# Fitting an antibody to an IS200-like transposase domain

The target is a bacterial transposase IS200-like domain-containing protein: MTRPLRIEYPDAFYHVMTRGNARLPIFEDDSDREGFLALLGTVSDRFNFVFHSFILMGNHYHLLLETPDANLSAGMRHINGVYTQSFNRRHGRSGHVFQGRYKAILVDAEL

The starting binder is an antibody Fv: VH: QITLKESGPTLVKPTQTLTLTCTFSGFSSDDADIIVSWIRQPPGKALEWLASILWNDRKVYNPSLKSRLTVTKDTSKNQVVLTMTNMDPVDTATYYCARLYEGAFDYWGQGTLVTVSS VL: DIQMTQSPSSLSTSVGDRVTITCRASQDIDDSLAWYQQKPGKAPKLLIYDASNLASGVASRFSGSGSGTDFTFTISSLQPEDVATYFCQQSRRMPFTFGQGTKLEIK

Backbone model:
Amino acid sequence: MTRPLRIEYPDAFYHVMTRGNARLPIFEDDSDREGFLALLGTVSDRFNFVFHSFILMGNHYHLLLETPDANLSAGMRHINGVYTQSFNRRHGRSGHVFQGRYKAILVDAEL
Amino acid sequence: QITLKESGPTLVKPTQTLTLTCTFSGFSSDDADIIVSWIRQPPGKALEWLASILWNDRKVYNPSLKSRLTVTKDTSKNQVVLTMTNMDPVDTATYYCARLYEGAFDYWGQGTLVTVSS
Amino acid sequence: DIQMTQSPSSLSTSVGDRVTITCRASQDIDDSLAWYQQKPGKAPKLLIYDASNLASGVASRFSGSGSGTDFTFTISSLQPEDVATYFCQQSRRMPFTFGQGTKLEIK
Repeated sequence: MTRPLRIEYPDAFYHVMTRGNARLPIFEDDSDREGFLALLGTVSDRFNFVFHSFILMGNHYHLLLETPDANLSAGMRHINGVYTQSFNRRHGRSGHVFQGRYKAILVDAEL
Repeated sequence: QITLKESGPTLVKPTQTLTLTCTFSGFSSDDADIIVSWIRQPPGKALEWLASILWNDRKVYNPSLKSRLTVTKDTSKNQVVLTMTNMDPVDTATYYCARLYEGAFDYWGQGTLVTVSS
Repeated sequence: DIQMTQSPSSLSTSVGDRVTITCRASQDIDDSLAWYQQKPGKAPKLLIYDASNLASGVASRFSGSGSGTDFTFTISSLQPEDVATYFCQQSRRMPFTFGQGTKLEIK
């Protein structure tokens, strides 16, 4: 079975997951989580993403989202890039926060 | 064995509607890993993607041609049908049915040349 | 839309030579790139998917590399049966778009 088609098209529905590098935490406190959620709000406004649900674990996150403007990768680059910058600044760190790029699975809107 | 075959008229007049049928075997159009698509190639020119139909009946069209295209499927018959309205001589091309799997078009029909002339 | 630009547009070389064809995407497409071979009067044949993965049943002299916007297709040692036109195609975003092709000939 082929793992997920990350093909972008209008109104595509995705389950997205991104994991921390070397299984290190990506959320060390509630300020990190609050900052991430605020960033999702910015991405909703700027990239027209519709977030249906999210789960913020210690070393990874899951999003269920919809992309009316066919721009999944642009929005996800913004999320992970801005969050990495903020996390590193806040915790005095440098380098990668996430292990590689996000993973995405096309899902049926009727779920 | 996976096969696809295009069928339909080979000559149409300007302003007429073209209807092409892709009949395939060896896979299902309800398979979430597979997307059946229509692609054309004018003589001597690059391939142009026209439309795709997803397992859940979601249809996606080339924006430059969207107002002229309709794609439908009948999973029980293993068929996908393309309709293209208001044909013009510039639409003369070989029309292919192909399946997208693992991010690439791994199986193609032989293609059918459709000539549009008065 | 994502434009795909191939170089060169045509190439004439000798059996046994190394052939290199490049493809540039107008936007970042990660590794969502395929290479096809097309002989006159025939449908395209998939050679490479996900930029570097050899399709089933394809000869090992064919290879691909690259990510992002710059991609390379290589035939390590040209054979007579490799005379064809070669296309790249991005599958990152609909509309799917194809390179204009590179016509490969033998001197």

The site centers on the target's N-terminal loop, Met1 to Pro10, where charged Arg3, Arg6 and Glu8 mix with hydrophobic Leu5, Ile7 and Tyr9. It also takes in target residues such as Ala70, Ser73, Arg101 and Leu106 to Asp108. Numbering is sequential along each chain.

Both the structures and the effect of each substitution are inferred by computation rather than measured. Each mutant is compared with the parent sequence, the best design so far. The first parent cannot be reliably placed on the target.

## 1. Heavy-chain Asp33 to Glu

Q: What does heavy-chain Asp33 to Glu do to target engagement?

A: Engagement is predicted to stay about the same. Lengthening this CDR-H1 acid still leaves the antibody without a dependable placement, so there are no contacts to compare. The parent stays.

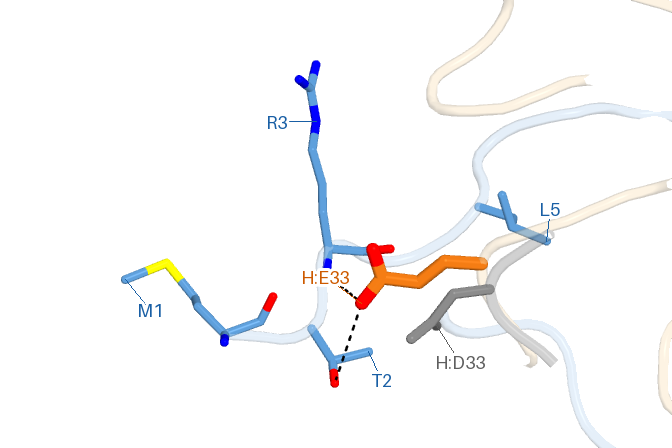
Heavy-chain Asp33 (gray) to Glu (orange), with target Met1, Thr2, Arg3 and Leu5 in blue. In every panel, a dashed line is a polar contact in that particular model; the text counts only contacts that most of the models share.

## 2. Light-chain Arg92 to Lys

Q: Is light-chain Arg92 to Lys worth pursuing?

A: Yes, it is predicted to bind better and becomes the parent sequence. The antibody now settles into place, with this CDR-L3 lysine resting against target Glu8 and their backbones hydrogen-bonded. Target Arg101 is close by, and may tolerate lysine's smaller positive group more easily.

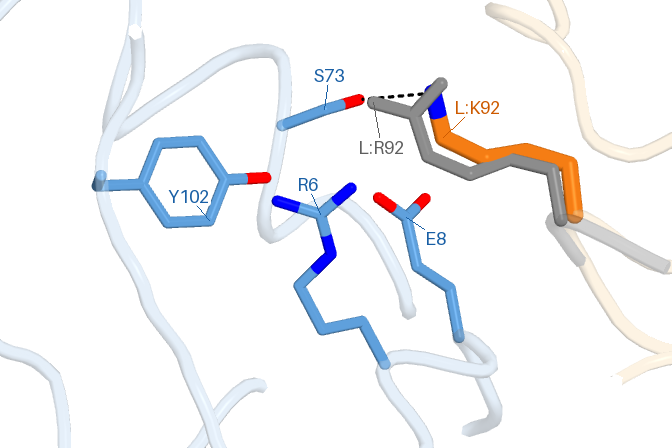
Light-chain Arg92 to Lys, with target Arg6, Glu8, Ser73 and Tyr102.

## 3. Heavy-chain Asp33 to Arg

Q: Would heavy-chain Asp33 to Arg be preferred over the parent sequence?

A: Yes, modelled binding improves, and the substitution is kept. Aspartate only grazes target Met1, Thr2 and Leu5, while arginine makes no lasting contact, so the contacts do not explain the gain.

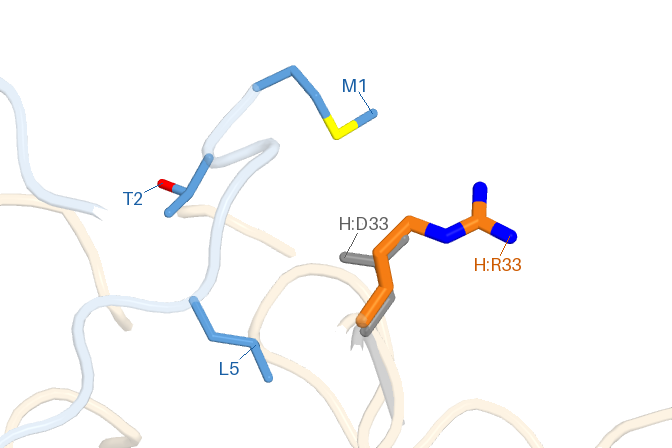
Heavy-chain Asp33 to Arg, with target Met1, Thr2 and Leu5.

## 4. Light-chain Lys92 to Arg

Q: If we swap light-chain Lys92 to Arg, does the binder hold on any differently?

A: Yes, its predicted hold weakens, so lysine stays. Arginine retains the backbone bond to target Glu8 and still lies near target Arg101. It lacks the hydrogen bond that lysine now makes to target Ser73, which may account for the difference.

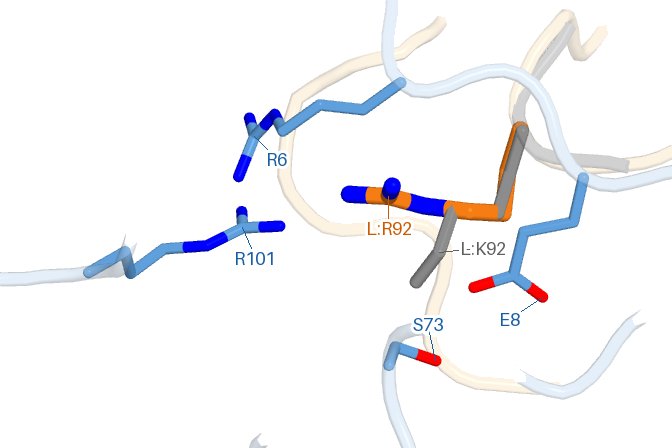
Light-chain Lys92 to Arg, with target Arg6, Glu8, Ser73 and Arg101.

## 5. Heavy-chain Asn56 to Ser, light-chain Lys92 to Arg

Q: Is heavy-chain Asn56 to Ser with light-chain Lys92 to Arg an improvement?

A: No, it is a predicted step backward and is dropped. Either residue at heavy-chain 56 only brushes the target. The arginine gains a salt bridge to target Glu8, but loses the bond to target Ser73 and sits near the target's positive Arg6. Heavy-chain Trp55 also shifts from target Leu106 to Asp108. Arginine is unfavorable by itself, but serine's share is unknown.

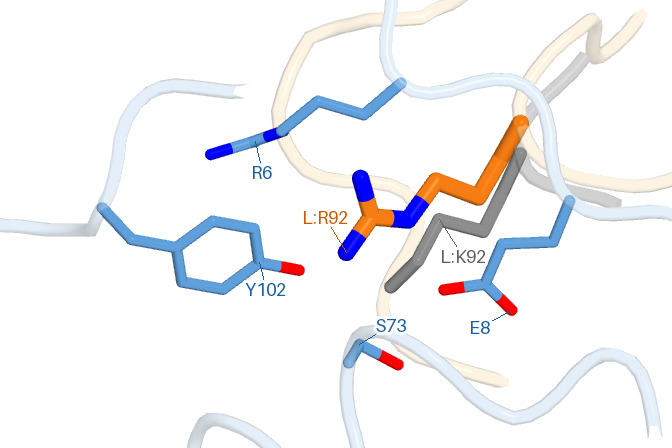
Light-chain Lys92 to Arg, with target Arg6, Glu8, Ser73 and Tyr102.

## 6. Light-chain Asp50 to Glu

Q: How should light-chain Asp50 to Glu affect engagement?

A: No real change is predicted, and the parent stands. This CDR-L2 aspartate has no persistent contact here, while the longer glutamate reaches target Arg3 and forms a salt bridge. The attraction may only repay the cost of pulling water off both charges.

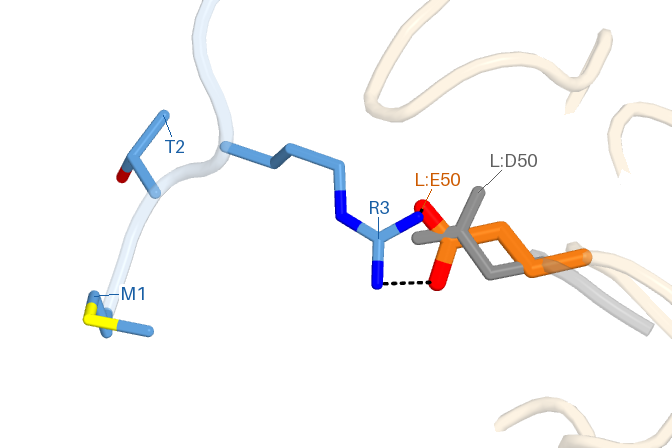
Light-chain Asp50 to Glu, with target Met1, Thr2 and Arg3.

## 7. Light-chain Met94 to Lys

Q: Is light-chain Met94 to Lys worth pursuing for binding?

A: No, predicted binding is far worse, so methionine stays. It lies against target Ile7 and Tyr9 while its backbone bonds to that of target Glu8. With lysine, the antibody has no reliable placement, plausibly because a charge is costly to bury between hydrophobic side chains.

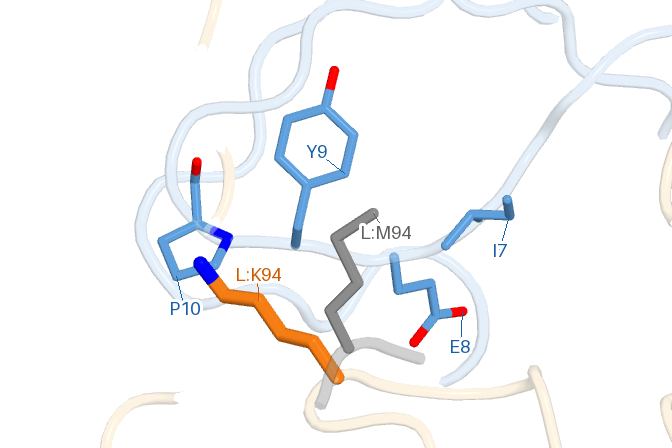
Light-chain Met94 to Lys, overlaid on the parent's pose, with target Ile7, Glu8, Tyr9 and Pro10.

## 8. Light-chain Met94 to Tyr

Q: Would light-chain Met94 to Tyr be preferred for engaging the target?

A: No, the parent is expected to bind better and is retained. Tyrosine preserves methionine's contacts with target Ile7, Glu8 and Tyr9. Elsewhere, heavy-chain Arg58 meets target Asp11, but light-chain Lys92 loses its bond to target Ser73. The rigid ring may fit less comfortably than flexible methionine.

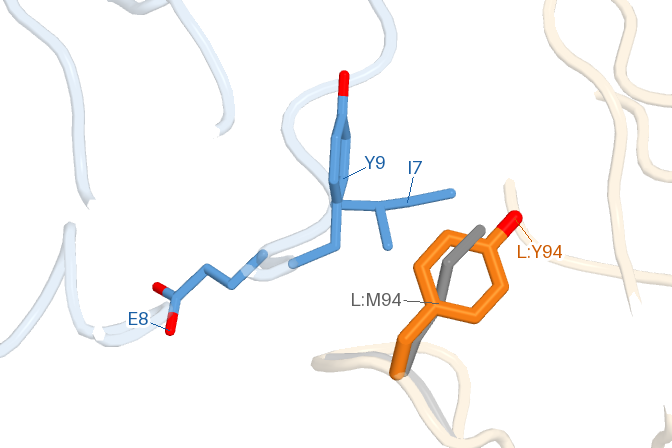
Light-chain Met94 to Tyr, with target Ile7, Glu8 and Tyr9.

## 9. Heavy-chain Leu100 to Phe and Gly103 to Thr

Q: With heavy-chain Leu100 to Phe and Gly103 to Thr, does the binder's hold change?

A: Yes, it is predicted to hold on better, and both CDR-H3 substitutions carry forward. Leucine contacts target Ile7, while phenylalanine also covers target Leu5. Glycine skims target Leu5, whereas threonine rests on target Arg3. New hydrogen bonds join heavy-chain Arg33 to target Thr2, and heavy-chain Glu102 to the target's Arg3 backbone. Fuller coverage of the loop likely helps, though neither substitution can be credited separately.

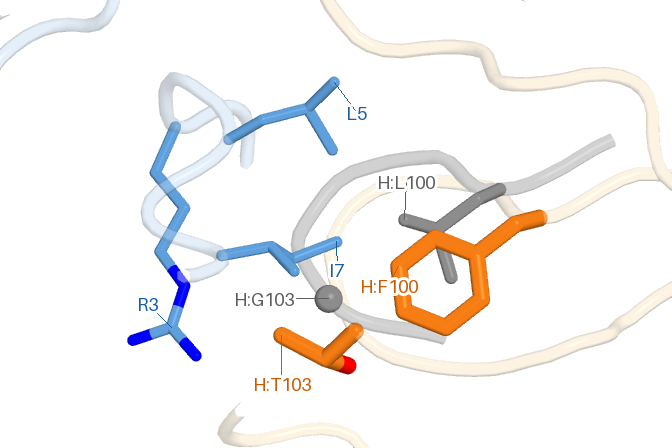
Heavy-chain Leu100 to Phe and Gly103 to Thr, with target Arg3, Leu5 and Ile7.

## 10. Heavy-chain Trp55 to Val and Val60 to Asp

Q: Do heavy-chain Trp55 to Val and Val60 to Asp improve on the parent sequence?

A: No, they are a large predicted setback and are discarded. In the parent's CDR-H2, tryptophan covers target Leu5 and Leu106, and valine meets target Tyr9. The mutant has no dependable placement. Lost aromatic surface, a charge beside target Tyr9, or both could be responsible.

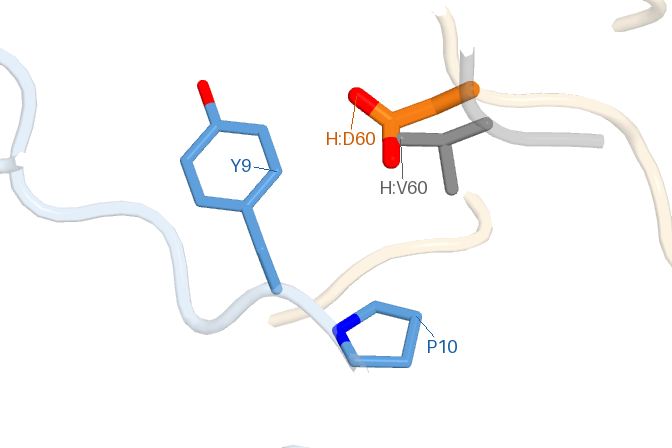
Heavy-chain Val60 to Asp, with target Tyr9 and Pro10.

## 11. Heavy-chain Glu102 to Ala, light-chain Pro95 to Ser

Q: What follows for engagement from heavy-chain Glu102 to Ala with light-chain Pro95 to Ser?

A: Stronger engagement is predicted, making this the parent sequence. Glutamate lies against target Thr2 and Arg3, bonding to the latter's backbone. Alanine still touches target Arg3 and pairs backbone to backbone with target Arg6.

Heavy-chain Thr103 adds a hydrogen bond to target Arg3 and contact with target Arg6. Heavy-chain Arg33 also reaches target Arg3 but loses its bond to target Thr2. CDR-H3 may be seated more closely. Neither residue at light-chain 95 keeps contact with the target, though serine could contribute indirectly.

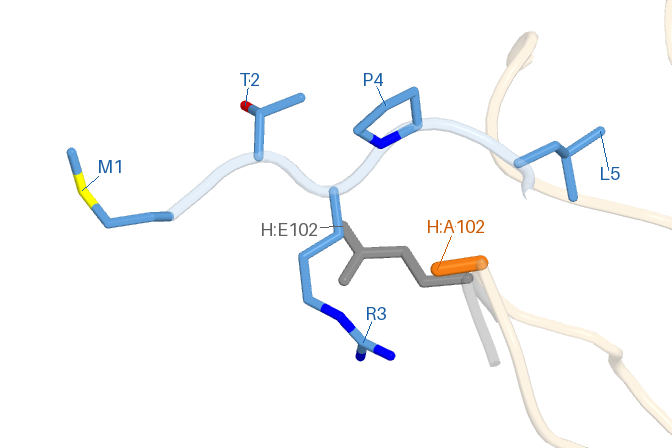
Heavy-chain Glu102 to Ala, with target Met1 through Leu5.

## 12. Light-chain Phe96 to Tyr

Q: Is light-chain Phe96 to Tyr worth taking further?

A: No, computed binding is worse, so phenylalanine stays. Both rings sit against target Ile7, and the mutant even adds a bond from heavy-chain Tyr101 to the target's Met1 backbone. The contacts leave the loss unexplained, although a hydroxyl may be unwelcome beside isoleucine.

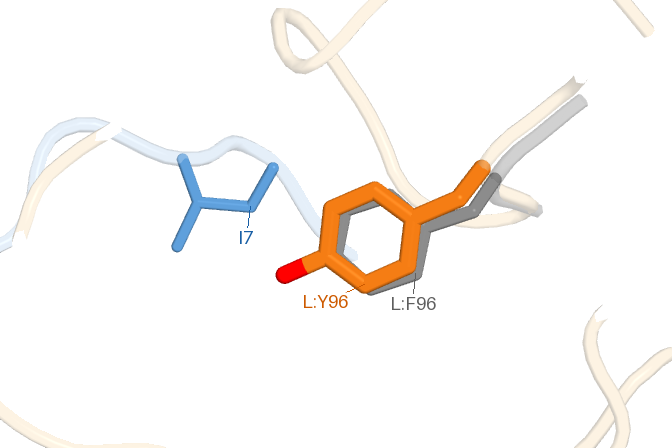
Light-chain Phe96 to Tyr, with target Ile7.

## 13. Heavy-chain Trp55 to Lys and Arg58 to Lys

Q: Would heavy-chain Trp55 to Lys with Arg58 to Lys be preferred over the parent?

A: No, the parent is predicted to bind better and stays. Heavy-chain Lys58 preserves arginine's contacts with target Tyr9 and the target's Pro10 backbone. Heavy-chain Lys55 trades packing against target Leu5 and Val107 for a salt bridge to target Asp108. Light-chain Lys92 gains one to target Glu8, but heavy-chain Ala102 and Thr103 let go of target Arg6. The new charge pairs apparently cannot offset these losses.

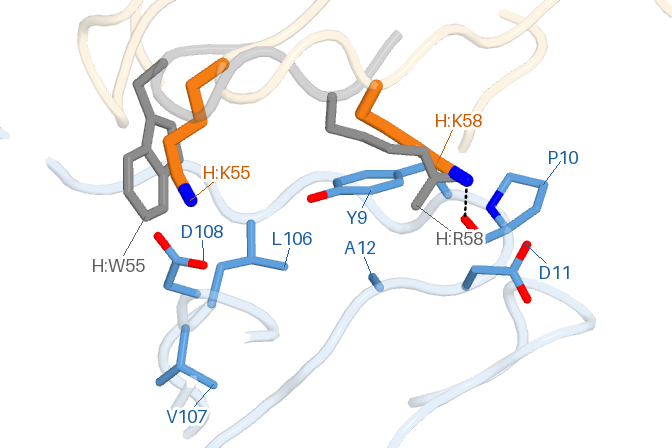
Heavy-chain Trp55 to Lys and Arg58 to Lys, with target Tyr9 through Ala12 and Leu106 through Asp108.

## 14. Heavy-chain Ala102 to Gln, light-chain Met94 to Tyr

Q: If we swap heavy-chain Ala102 to Gln and light-chain Met94 to Tyr, does the hold change?

A: Yes, the modelled hold weakens sharply, and neither is kept. Glutamine contacts target Thr2 and Arg3 as the earlier glutamate does, giving up the backbone bond to target Arg6. Tyrosine leaves target Ile7 for Pro10 and Ala70. Light-chain Lys92 gains a salt bridge to target Glu8, but target Arg3 loses interactions with heavy-chain Arg33 and Thr103 and light-chain Tyr49. Tyrosine alone is unfavorable in an earlier parent, and glutamine may compound that.

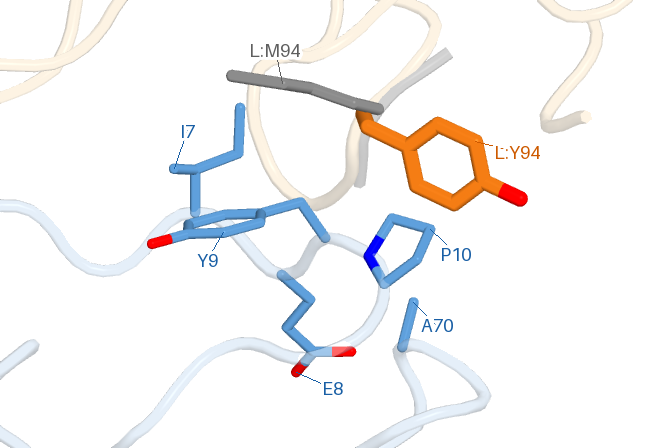
Light-chain Met94 to Tyr, with target Ile7 through Pro10 and Ala70.

## 15. Heavy-chain Val60 to Ile

Q: Is heavy-chain Val60 to Ile an improvement?

A: No, predicted binding is on par, and valine stays. Both branched hydrophobic side chains lean on target Tyr9. Neither the extra carbon nor a new contact between heavy-chain Tyr101 and target Arg3 seems to add much.

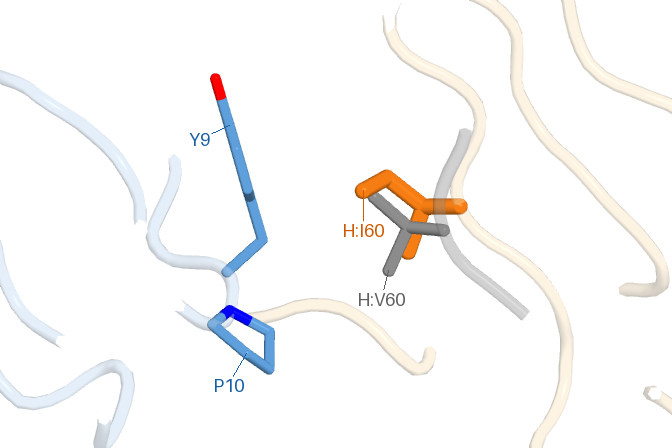
Heavy-chain Val60 to Ile, with target Tyr9 and Pro10.

## 16. Heavy-chain Thr103 to Ala

Q: What does heavy-chain Thr103 to Ala mean for engagement?

A: Weaker engagement is predicted, so threonine stays. It hydrogen-bonds to target Arg3 and rests on target Arg6, whereas alanine merely grazes target Met1 and Arg3. Heavy-chain Ala102 loses its bond to target Arg6, and light-chain Tyr49 leaves target Arg3. New heavy-chain contacts with target Met1 and Ile7 apparently fail to compensate.

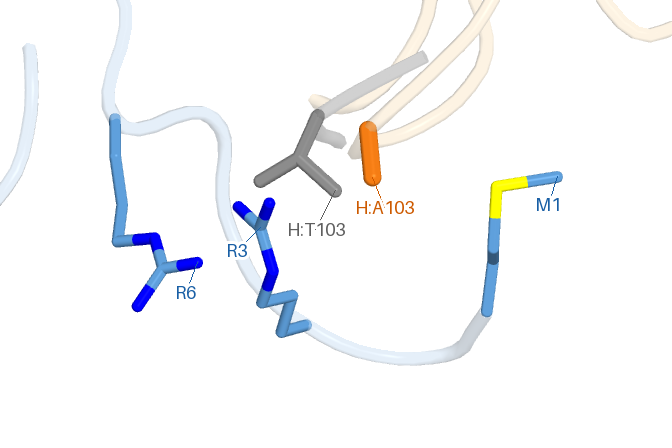
Heavy-chain Thr103 to Ala, with target Met1, Arg3 and Arg6.

## What this target wants

The best design is mutant 11, predicted to bind far better than the start, with a confidently modelled interface. It carries heavy-chain Asp33 to Arg, Leu100 to Phe, Glu102 to Ala and Gly103 to Thr, plus light-chain Arg92 to Lys and Pro95 to Ser.

Its sequence is: VH: QITLKESGPTLVKPTQTLTLTCTFSGFSSDDARIIVSWIRQPPGKALEWLASILWNDRKVYNPSLKSRLTVTKDTSKNQVVLTMTNMDPVDTATYYCARFYATAFDYWGQGTLVTVSS VL: DIQMTQSPSSLSTSVGDRVTITCRASQDIDDSLAWYQQKPGKAPKLLIYDASNLASGVASRFSGSGSGTDFTFTISSLQPEDVATYFCQQSKRMSFTFGQGTKLEIK

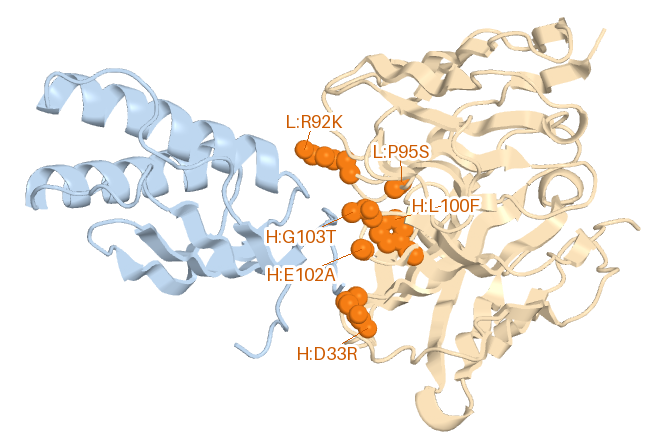
The final complex, with the target pale blue, the binder pale orange and side chains changed from the start as orange spheres.

The predictions favor hydrophobic cover along the target's N-terminal loop. Heavy-chain Ile35, Trp55 and Phe100 meet target Leu5, and light-chain Met94 and Phe96 meet target Ile7. Target Tyr9 lies against that same methionine and heavy-chain Leu54, Arg58 and Val60, where isoleucine serves as well as valine.

They also favor hydrogen bonds to the loop. A small alanine at heavy-chain 102 pairs with the backbone of target Arg6, and threonine at heavy-chain 103 bonds to target Arg3. Lysine at light-chain 92 reaches both target Ser73 and the target's Glu8 backbone. Around these, light-chain Asp30, Asp31 and Asp50 pair with target arginines, and light-chain Arg93 with target Glu8.

The predictions disfavor arginine at light-chain 92, lysine or tyrosine at 94, and tyrosine at 96. On the heavy chain, they disfavor alanine at 103 and both double substitutions that remove Trp55. Added salt bridges do not by themselves bring predicted gains, so preserving the packing and hydrogen bonds comes first.